# Designing a minibinder for a Leifsonia Big-1 domain-containing protein

The target is a Big-1 domain-containing protein from Leifsonia sp. Root227.

Target sequence: MQLLDRFDNPVSGITVHISADPAVRLVGSQTTGDDGVLRAGFTSVQAGAHRIHVTWKGIELWEDVARFRPGVPDGSRSTLTISPDVLRYEEQGFYLVQAKVTDANGNPVAGAHVHFTPSPRFLLTTGQAITDADGSATTTAVAALSHTHDVSAVVDESTIGSVTIEVVDPHDM

Starting binder: MKKLIYKERKEIYIDDDDDLSDYDIRIEIPFFKEDDELYALNIVRVRRGGDIQEFIYKYKLKE

Backbone model:
């Protein structure tokens, strides 16, 4: 910190007040060190814009709106769904398989690569998709036979999970 | 009393191609005495994908 080295007569032990949106975490100190410099860092568990204020005895020293990114995709916090997910008869056409990808804190992750792996007789239109701005990636599946079918998904090698459907012939009921 | 004595602002570019996954916010505020008066400089450096925005304000602080 070349500019900061030019100040004579530093004052240590000054404590400031830091207030911020609830998701913002303070890293570092609220008190000046031996060089008289307050050094604080900020992170957030929630993506998006968050407000930060630093004051000393009511005097606003700094205010900003900080923008934080989502973390890495976390399959265990992500979800996989299939629609329709109820008992189906042979005459129904297709299933929509959707992955909703988030990081460990539930923030949607755009641009993540999702890989779908179907059971042998569950035919997908695509085996992979890239998540949109809402963290969603989709594929379509066709089941031509009365059978139990499944599809599983991973994001960046992190397992999301699997979904299962049963296709029945109404004449076998 | 709060009084702005000095302001220097350096305009920096935020590179749209930078990977913002390394986004981190750091601030540094020096406190010092001049002529038995307490001062603070609001020297704020915000790093966003390699870009730095810097503000300098000098405040005369009183209780």
């Amino acid at each position: 910190m070349q500019l900061l080295d030019r100040f004579d007569n530093p004052v240590s032990g000054i404590t400031v007040h830091i207030s911020a949106d609830p998701a913002v975490r303070l890293v570092g100190s609220q008190t000046t060190g031996d060089d008289g410099v307050l050094r604080a860092g900020f992170t957030s568990v929630q993506a998006g814009a968050h407000r930060i204020h630093v004051t000393w005895k009511g005097i606003e020293l700094w205010e900003d709106v900080a923008r934080f990114r989502p973390g890495v995709p976390d399959g265990s916090r992500s979800t996989l769904t299939i629609s329709p997910d109820v008992l189906r008869y042979e005459e129904q056409g297709f299933y929509l398989v959707q992955a909703k990808v988030t990081d460990a804190n539930g923030n949607p992750v755009a641009g993540a690569h999702v890989h779908f792996t179907p059971s042998p007789r569950f035919l997908l239109t695509t085996g992979q998709a890239i998540t949109d701005a809402d963290g969603s990636a989709t594929t379509t599946a066709v089941a031509a036979l009365s059978h139990t079918h499944d599809v599983s998904a991973v994001v960046d090698e992190s397992t999301i999970g699997s979904v299962t459907i049963e296709v029945v012939d109404p004449h076998d009921m | 009393m709060k009084k702005l004595i000095y302001k220097e602002r350096k305009e920096i570019y935020i590179d749209d191609d930078d990977d913002l996954s390394d986004y981190d916010i750091r601030i540094e505020i020096p406190f010092f005495k001049e002529d038995d008066e307490l001062y603070a400089l609001n020297i704020v450096r915000v790093r966003r994908g390699g870009d730095i925005q810097e503000f300098i304000y000098k405040y005369k602080l009183k209780e």

All structures and binding outcomes here are computed predictions, not measurements.

## The paired strand and its neighbors

Step 1. What's the binding verdict on P30K?

Prediction: Favorable, with much stronger binding expected, and this becomes the current lead. Binder Pro30 rests against target Leu4 and Phe7. Lysine keeps those contacts, hydrogen-bonds to both backbones and reaches target Val37. These additions may contribute, though contacts also shift elsewhere.

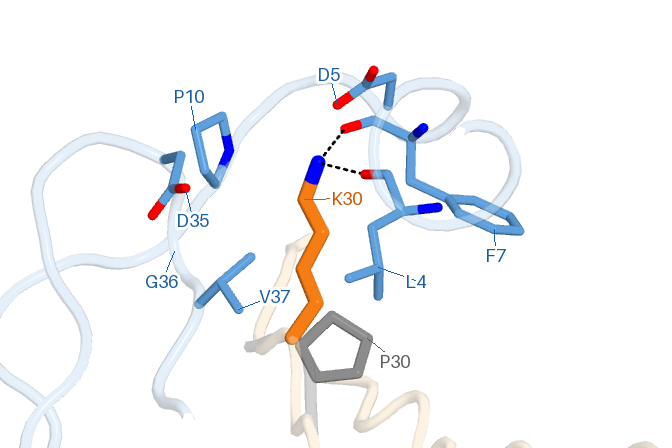
P30K near target Leu4, Phe7 and Val37, with the old side chain gray, the new one orange and target residues blue. These views use one predicted model apiece and draw its polar contacts as dashes; the discussion ignores those that don't recur across predictions.

Step 2. Would I29Y/I56M hurt how this binder sticks to the target?

Prediction: Yes, it's predicted to hurt badly, so the lead stands. Binder Tyr29 keeps the backbone bond to target Leu38 and adds target Val54 and Leu61, while Met56 meets target Leu3 as isoleucine does. Binder Lys2 loses target Ile59 and Glu60. The bulky ring may disturb the fit, but neither change is tested alone.

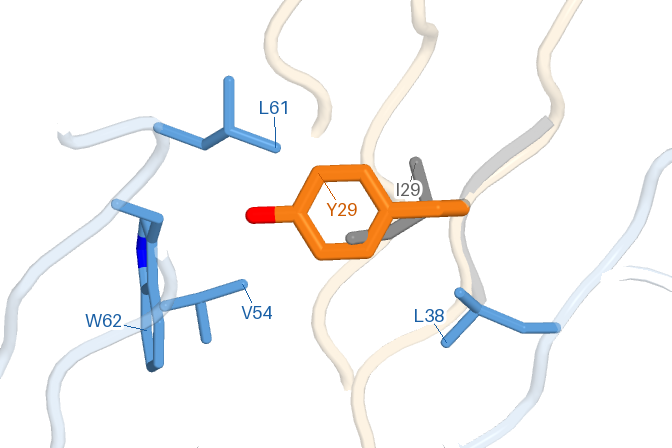
I29Y beside target Leu38, Val54 and Leu61.

Step 3. Is I25Y/L38I likely to hurt the interaction?

Prediction: No, it probably stays the same, and the pair is not kept. Binder Tyr25 retains target Phe42 and Ala66, adds Trp62 and Phe68, and bonds to the Arg67 backbone. Binder position 38 still meets target Trp56. Binder Asp24 loses its hydrogen bond to target Thr43, perhaps offsetting the gains.

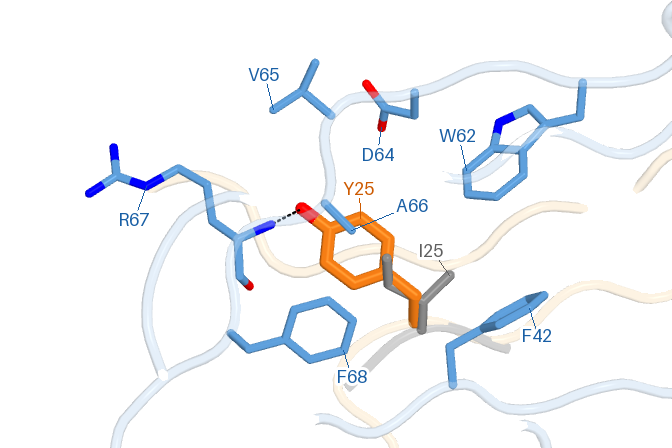
I25Y among target Phe42, Trp62, Arg67 and Phe68.

Step 4. What's the verdict on Y57Q?

Prediction: Indifferent, with no real change in modelled binding, so the lead stays. Binder Tyr57 only grazes target Trp62. Glutamine sits more fully against that ring, to no apparent benefit.

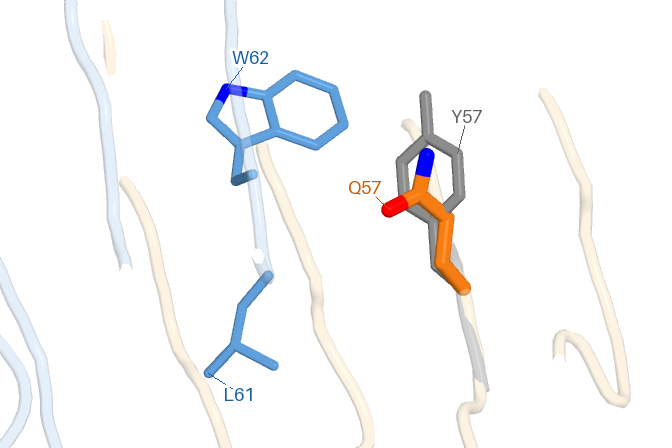
Y57Q near target Leu61 and Trp62.

Step 5. Would Y23I weaken the binder's hold?

Prediction: No, likely no real effect, and Tyr23 stays. Either side chain in this binder loop lies against target Val27 and Gly41, suggesting that the contact needs no aromatic ring.

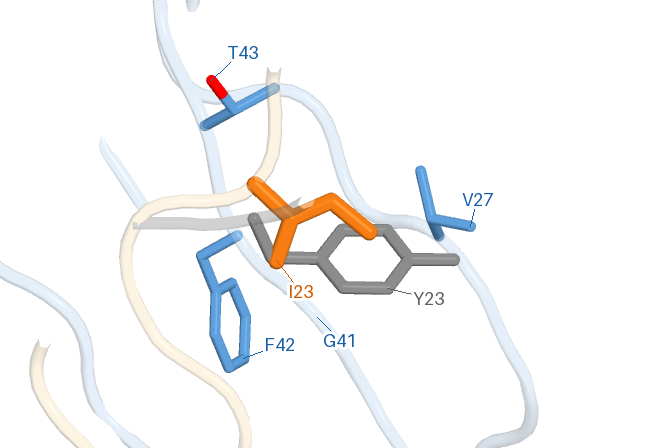
Y23I beside target Val27 and Gly41.

Step 6. Is I25A/R26Y likely to harm the interaction?

Prediction: No, it should actually help, and both changes enter the lead. Binder Ala25 keeps the backbone bond to target Phe42 but gives up Ala66. Binder Tyr26 leans on target Ala40, replacing a positive charge close to target Arg39. Binder Ser21 and Asp24 gain hydrogen bonds to target Arg69, as Asp24 releases target Phe42 and Thr43. Less repulsion or this rearrangement could explain the gain.

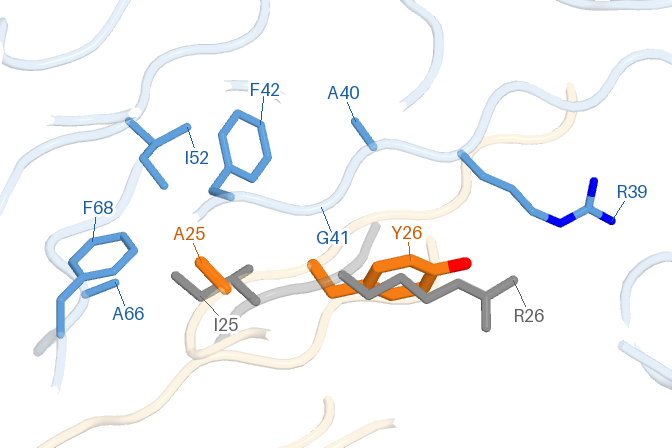
I25A/R26Y near target Arg39, Ala40, Phe42 and Ala66.

Step 7. What's the binding verdict on I27L/K30P?

Prediction: Indifferent, with similar binding expected and no new lead. Binder Leu27 keeps target Ala40 and Trp62 and adds Val54. Proline forfeits lysine's hydrogen bonds to target Leu4 and Phe7. Given step 1, this tolerance is surprising: leucine may compensate, or those bonds may matter less in this lead.

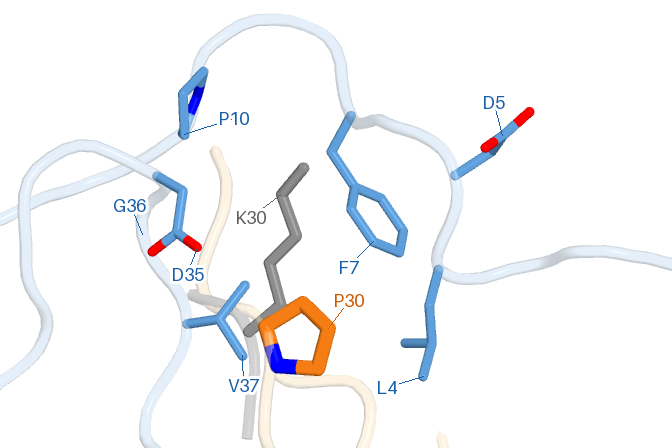
K30P near target Leu4, Phe7 and Val37.

Step 8. Would D22G/F32H hurt how the binder sticks?

Prediction: No, likely no real effect, and neither is adopted. Glycine removes the binder loop's faint contact with target Thr43. Binder Phe32 rests on target Phe7, whereas histidine only skims target Asp8 through Val11. Binder Lys30 trades target Leu4 for a salt bridge to Asp8, possibly balancing the losses.

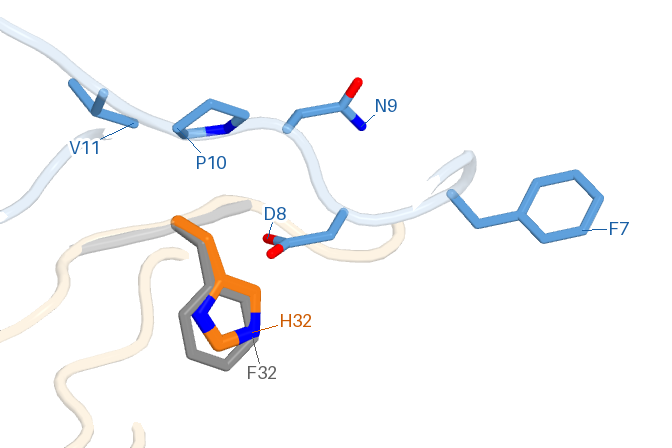
F32H beside target Phe7 through Val11.

## Around target Trp56, Arg39 and Trp62

Step 9. Is F31L/L61Q likely to hurt the interaction?

Prediction: Yes, it likely hurts greatly, and the pair is dropped. In the lead, binder Phe31 nestles among target Ile14, Val16, Thr32, Trp56 and Leu61, and the binder's own Leu61 also touches Trp56. The variant cannot be placed reliably, so lost hydrophobic packing at either site is only an inference.

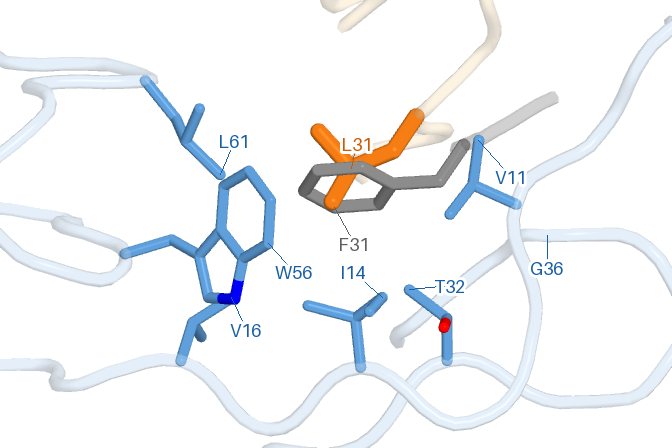
F31L with target Ile14, Val16, Thr32, Trp56 and Leu61.

Step 10. What's the verdict on E28Q/K62R?

Prediction: Indifferent, with computed binding much the same, so the lead holds. Binder Gln28 replaces glutamate's salt bridge to target Arg39 with a hydrogen bond, suggesting that a neutral partner suffices. Binder position 62 hardly reaches target Ile59 with either side chain.

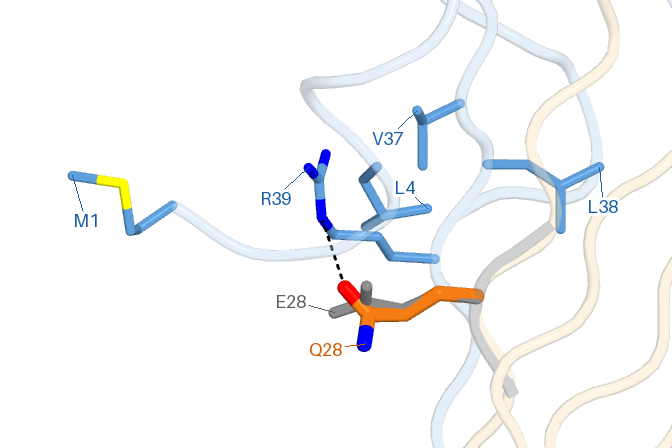
E28Q near target Leu4 and Arg39.

Step 11. Would I27V/L61K loosen the binder's grip?

Prediction: Yes, it's predicted to do so severely, and neither is kept. In the lead, binder Ile27 touches target Trp62 and binder Leu61 touches target Trp56. Shortening one and charging the other may weaken nonpolar contact with these rings, but there is no dependable model of the complex to check.

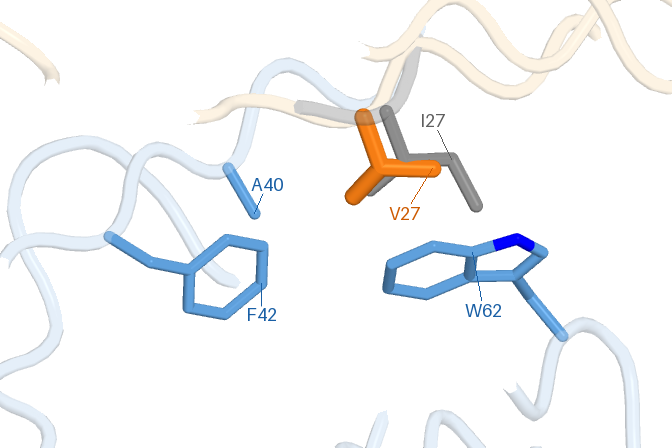
I27V with target Ala40, Phe42 and Trp62.

Step 12. Is K10R/V44P likely to harm the interaction?

Prediction: No, it should help, and this becomes the current lead. Binder position 10 has no consistent target contact before or after. Pro44, in the binder's third strand, meets target Trp62 as valine does, and binder Lys33 loses contact with target Val11. The contacts do not explain the gain.

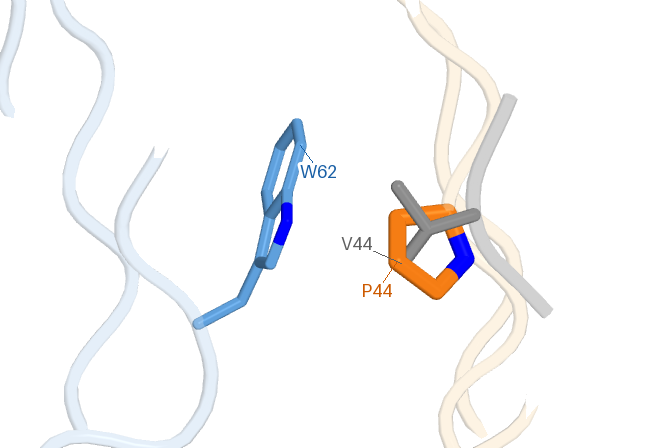
V44P beside target Trp62.

## Both ends of the paired strand

Step 13. What's the binding verdict on A25I/I27L?

Prediction: Unfavorable, with much weaker binding expected, so the lead stands. Both binder positions keep their backbone bonds, but Ile25 swaps target Phe68 for Ala66, and Leu27 loses target Trp62. Binder Ser21 and Asp24 lose their hydrogen bonds to target Arg69. Since Leu27 is tolerated in step 7, suspicion falls on the branched Ile25 or on the combination.

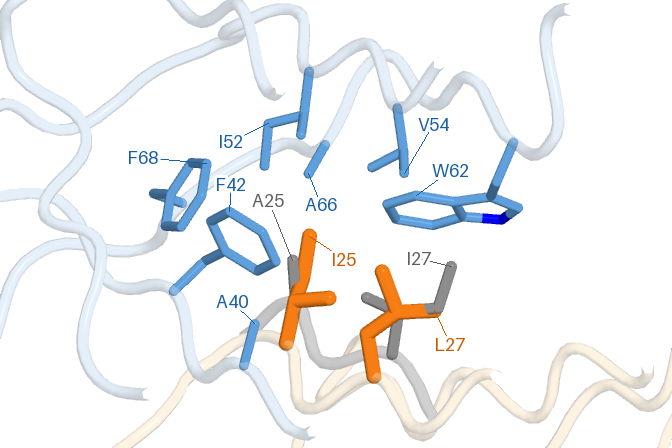
A25I/I27L among target Phe42, Trp62, Ala66 and Phe68.

Step 14. Would F31Y/R45K hurt how the binder sticks?

Prediction: Yes, it's predicted to hurt a great deal, and the pair is dropped. Binder Arg45 has no lasting target contact, whereas Phe31 occupies a largely nonpolar pocket. An added hydroxyl may fit poorly there, although the variant's placement is too uncertain to confirm this.

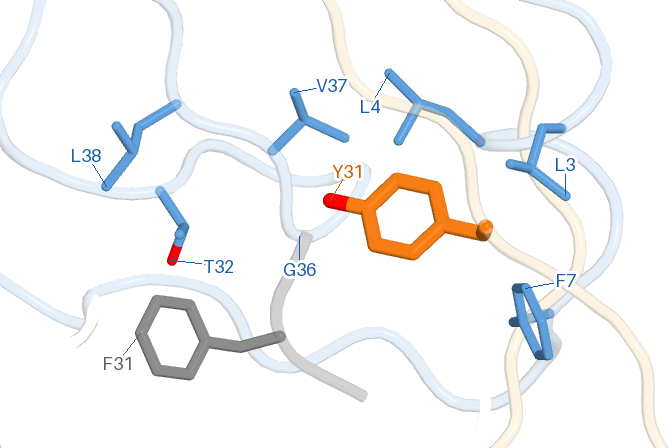
F31Y, laid onto the earlier design's pose, with target Phe7, Thr32, Gly36 and Leu38.

Step 15. Is D24N likely to hurt the interaction?

Prediction: Yes, it likely does, so Asp24 stays. This binder aspartate forms a salt bridge with target Arg69 and hydrogen-bonds to its backbone. Asparagine loses both and rests against target Arg67 and Phe68. As the side chains are similar in size, the negative charge probably matters.

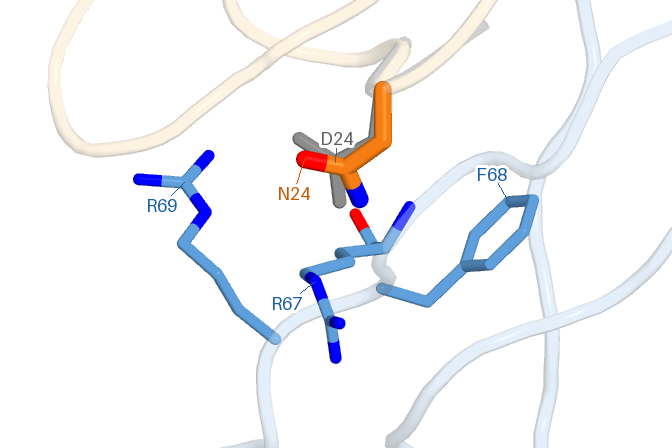
D24N beside target Arg67, Phe68 and Arg69.

Step 16. What's the verdict on I29R/K30R?

Prediction: Unfavorable, with far weaker binding expected and no change of lead. Binder Ile29 lies against target Leu38, and Lys30 bonds to the backbone of target Leu4 and Phe7. Arginine may be too long and polar for position 29, but no reliable structure emerges, and either change could be responsible.

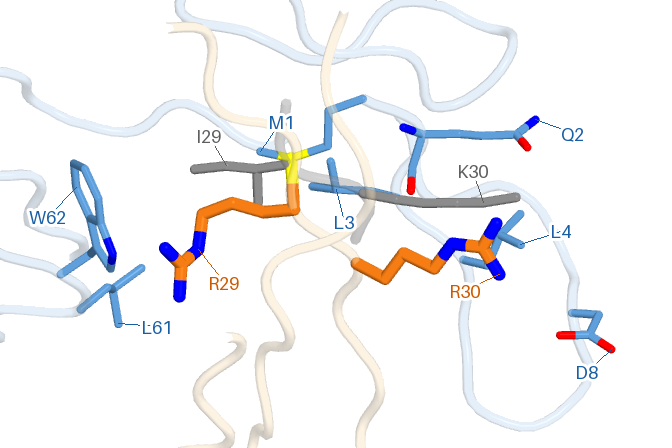
I29R/K30R with target Leu3, Leu4, Asp8, Leu61 and Trp62.

Step 17. Would S21D/F31N weaken the binder's hold?

Prediction: Yes, a large loss is predicted, and neither is adopted. In the lead, binder Ser21 bonds through its backbone to target Arg69, and Phe31 fills the pocket beside target Trp56. Small, polar asparagine probably cannot replace that ring. The variant has no trustworthy bound position, however, and S21D may also contribute.

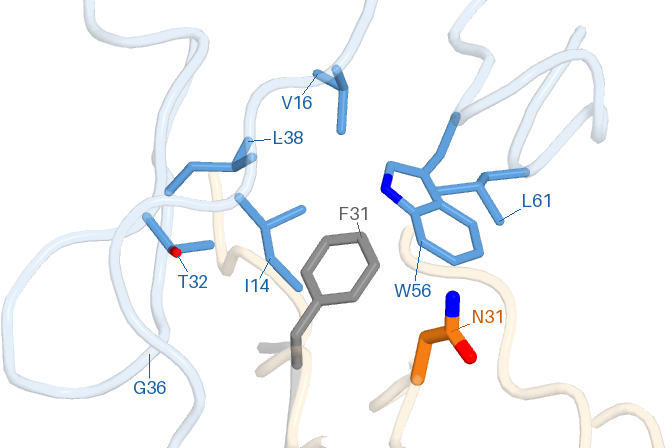
F31N, laid onto the earlier design's pose, with target Ile14, Val16 and Trp56.

Step 18. Is K30V/L61Y likely to harm the interaction?

Prediction: Yes, it likely hurts, so the lead stays. Binder Val30 still touches target Leu4, Phe7 and Val37 and adds Gly36, but its side chain cannot hydrogen-bond. Binder Tyr61 retains target Trp56, while nearby binder Glu63 loses its packing against target Lys57. Either site could account for the decline.

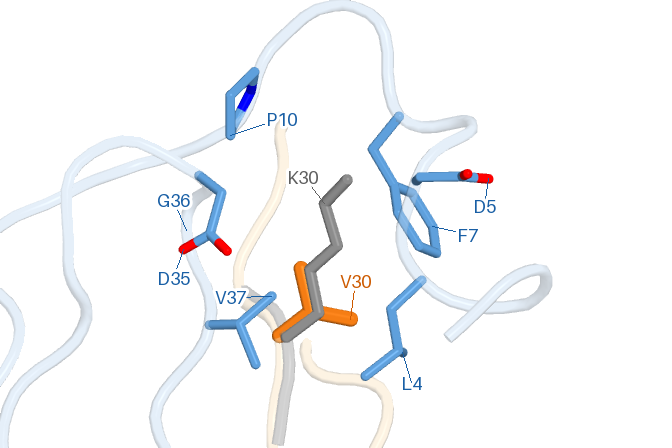
K30V near target Leu4, Phe7, Gly36 and Val37.

## The whole interface

The best design comes from step 12 and carries K10R/I25A/R26Y/P30K/V44P. It is predicted to bind far better than the start.

Final binder: MKKLIYKERREIYIDDDDDLSDYDAYIEIKFFKEDDELYALNIPRVRRGGDIQEFIYKYKLKE

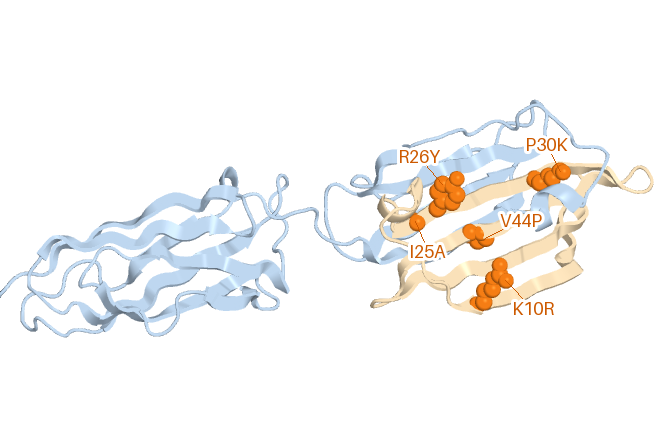
The final complex, with the target pale blue, the binder pale orange and side chains that differ from the start as orange spheres.

The predictions favor a binder strand whose backbone pairs with target Phe42, Ala40, Leu38 and Gly36 through positions 25, 27, 29 and 31. Along it, they favor isoleucine at 27 and 29 and phenylalanine in the pocket at 31, supported by binder Leu61 against target Trp56. Every variant replacing binder Ile29, Phe31 or Leu61 fares worse, though always alongside a second change.

Single changes support two charged binder residues: Asp24 facing target Arg69, and Lys30 reaching the backbone of target Leu4 and Phe7, although lysine's advantage appears to depend on context. Ala25 with Tyr26, and Arg10 with Pro44, are favored as pairs. Binder positions 23, 28, 32 and 57 tolerate the alternatives tried.

The predictions argue against neutralizing binder Asp24, combining Ile25 with Leu27, placing bulky or charged side chains at 29, and adding polarity at 31 or 61.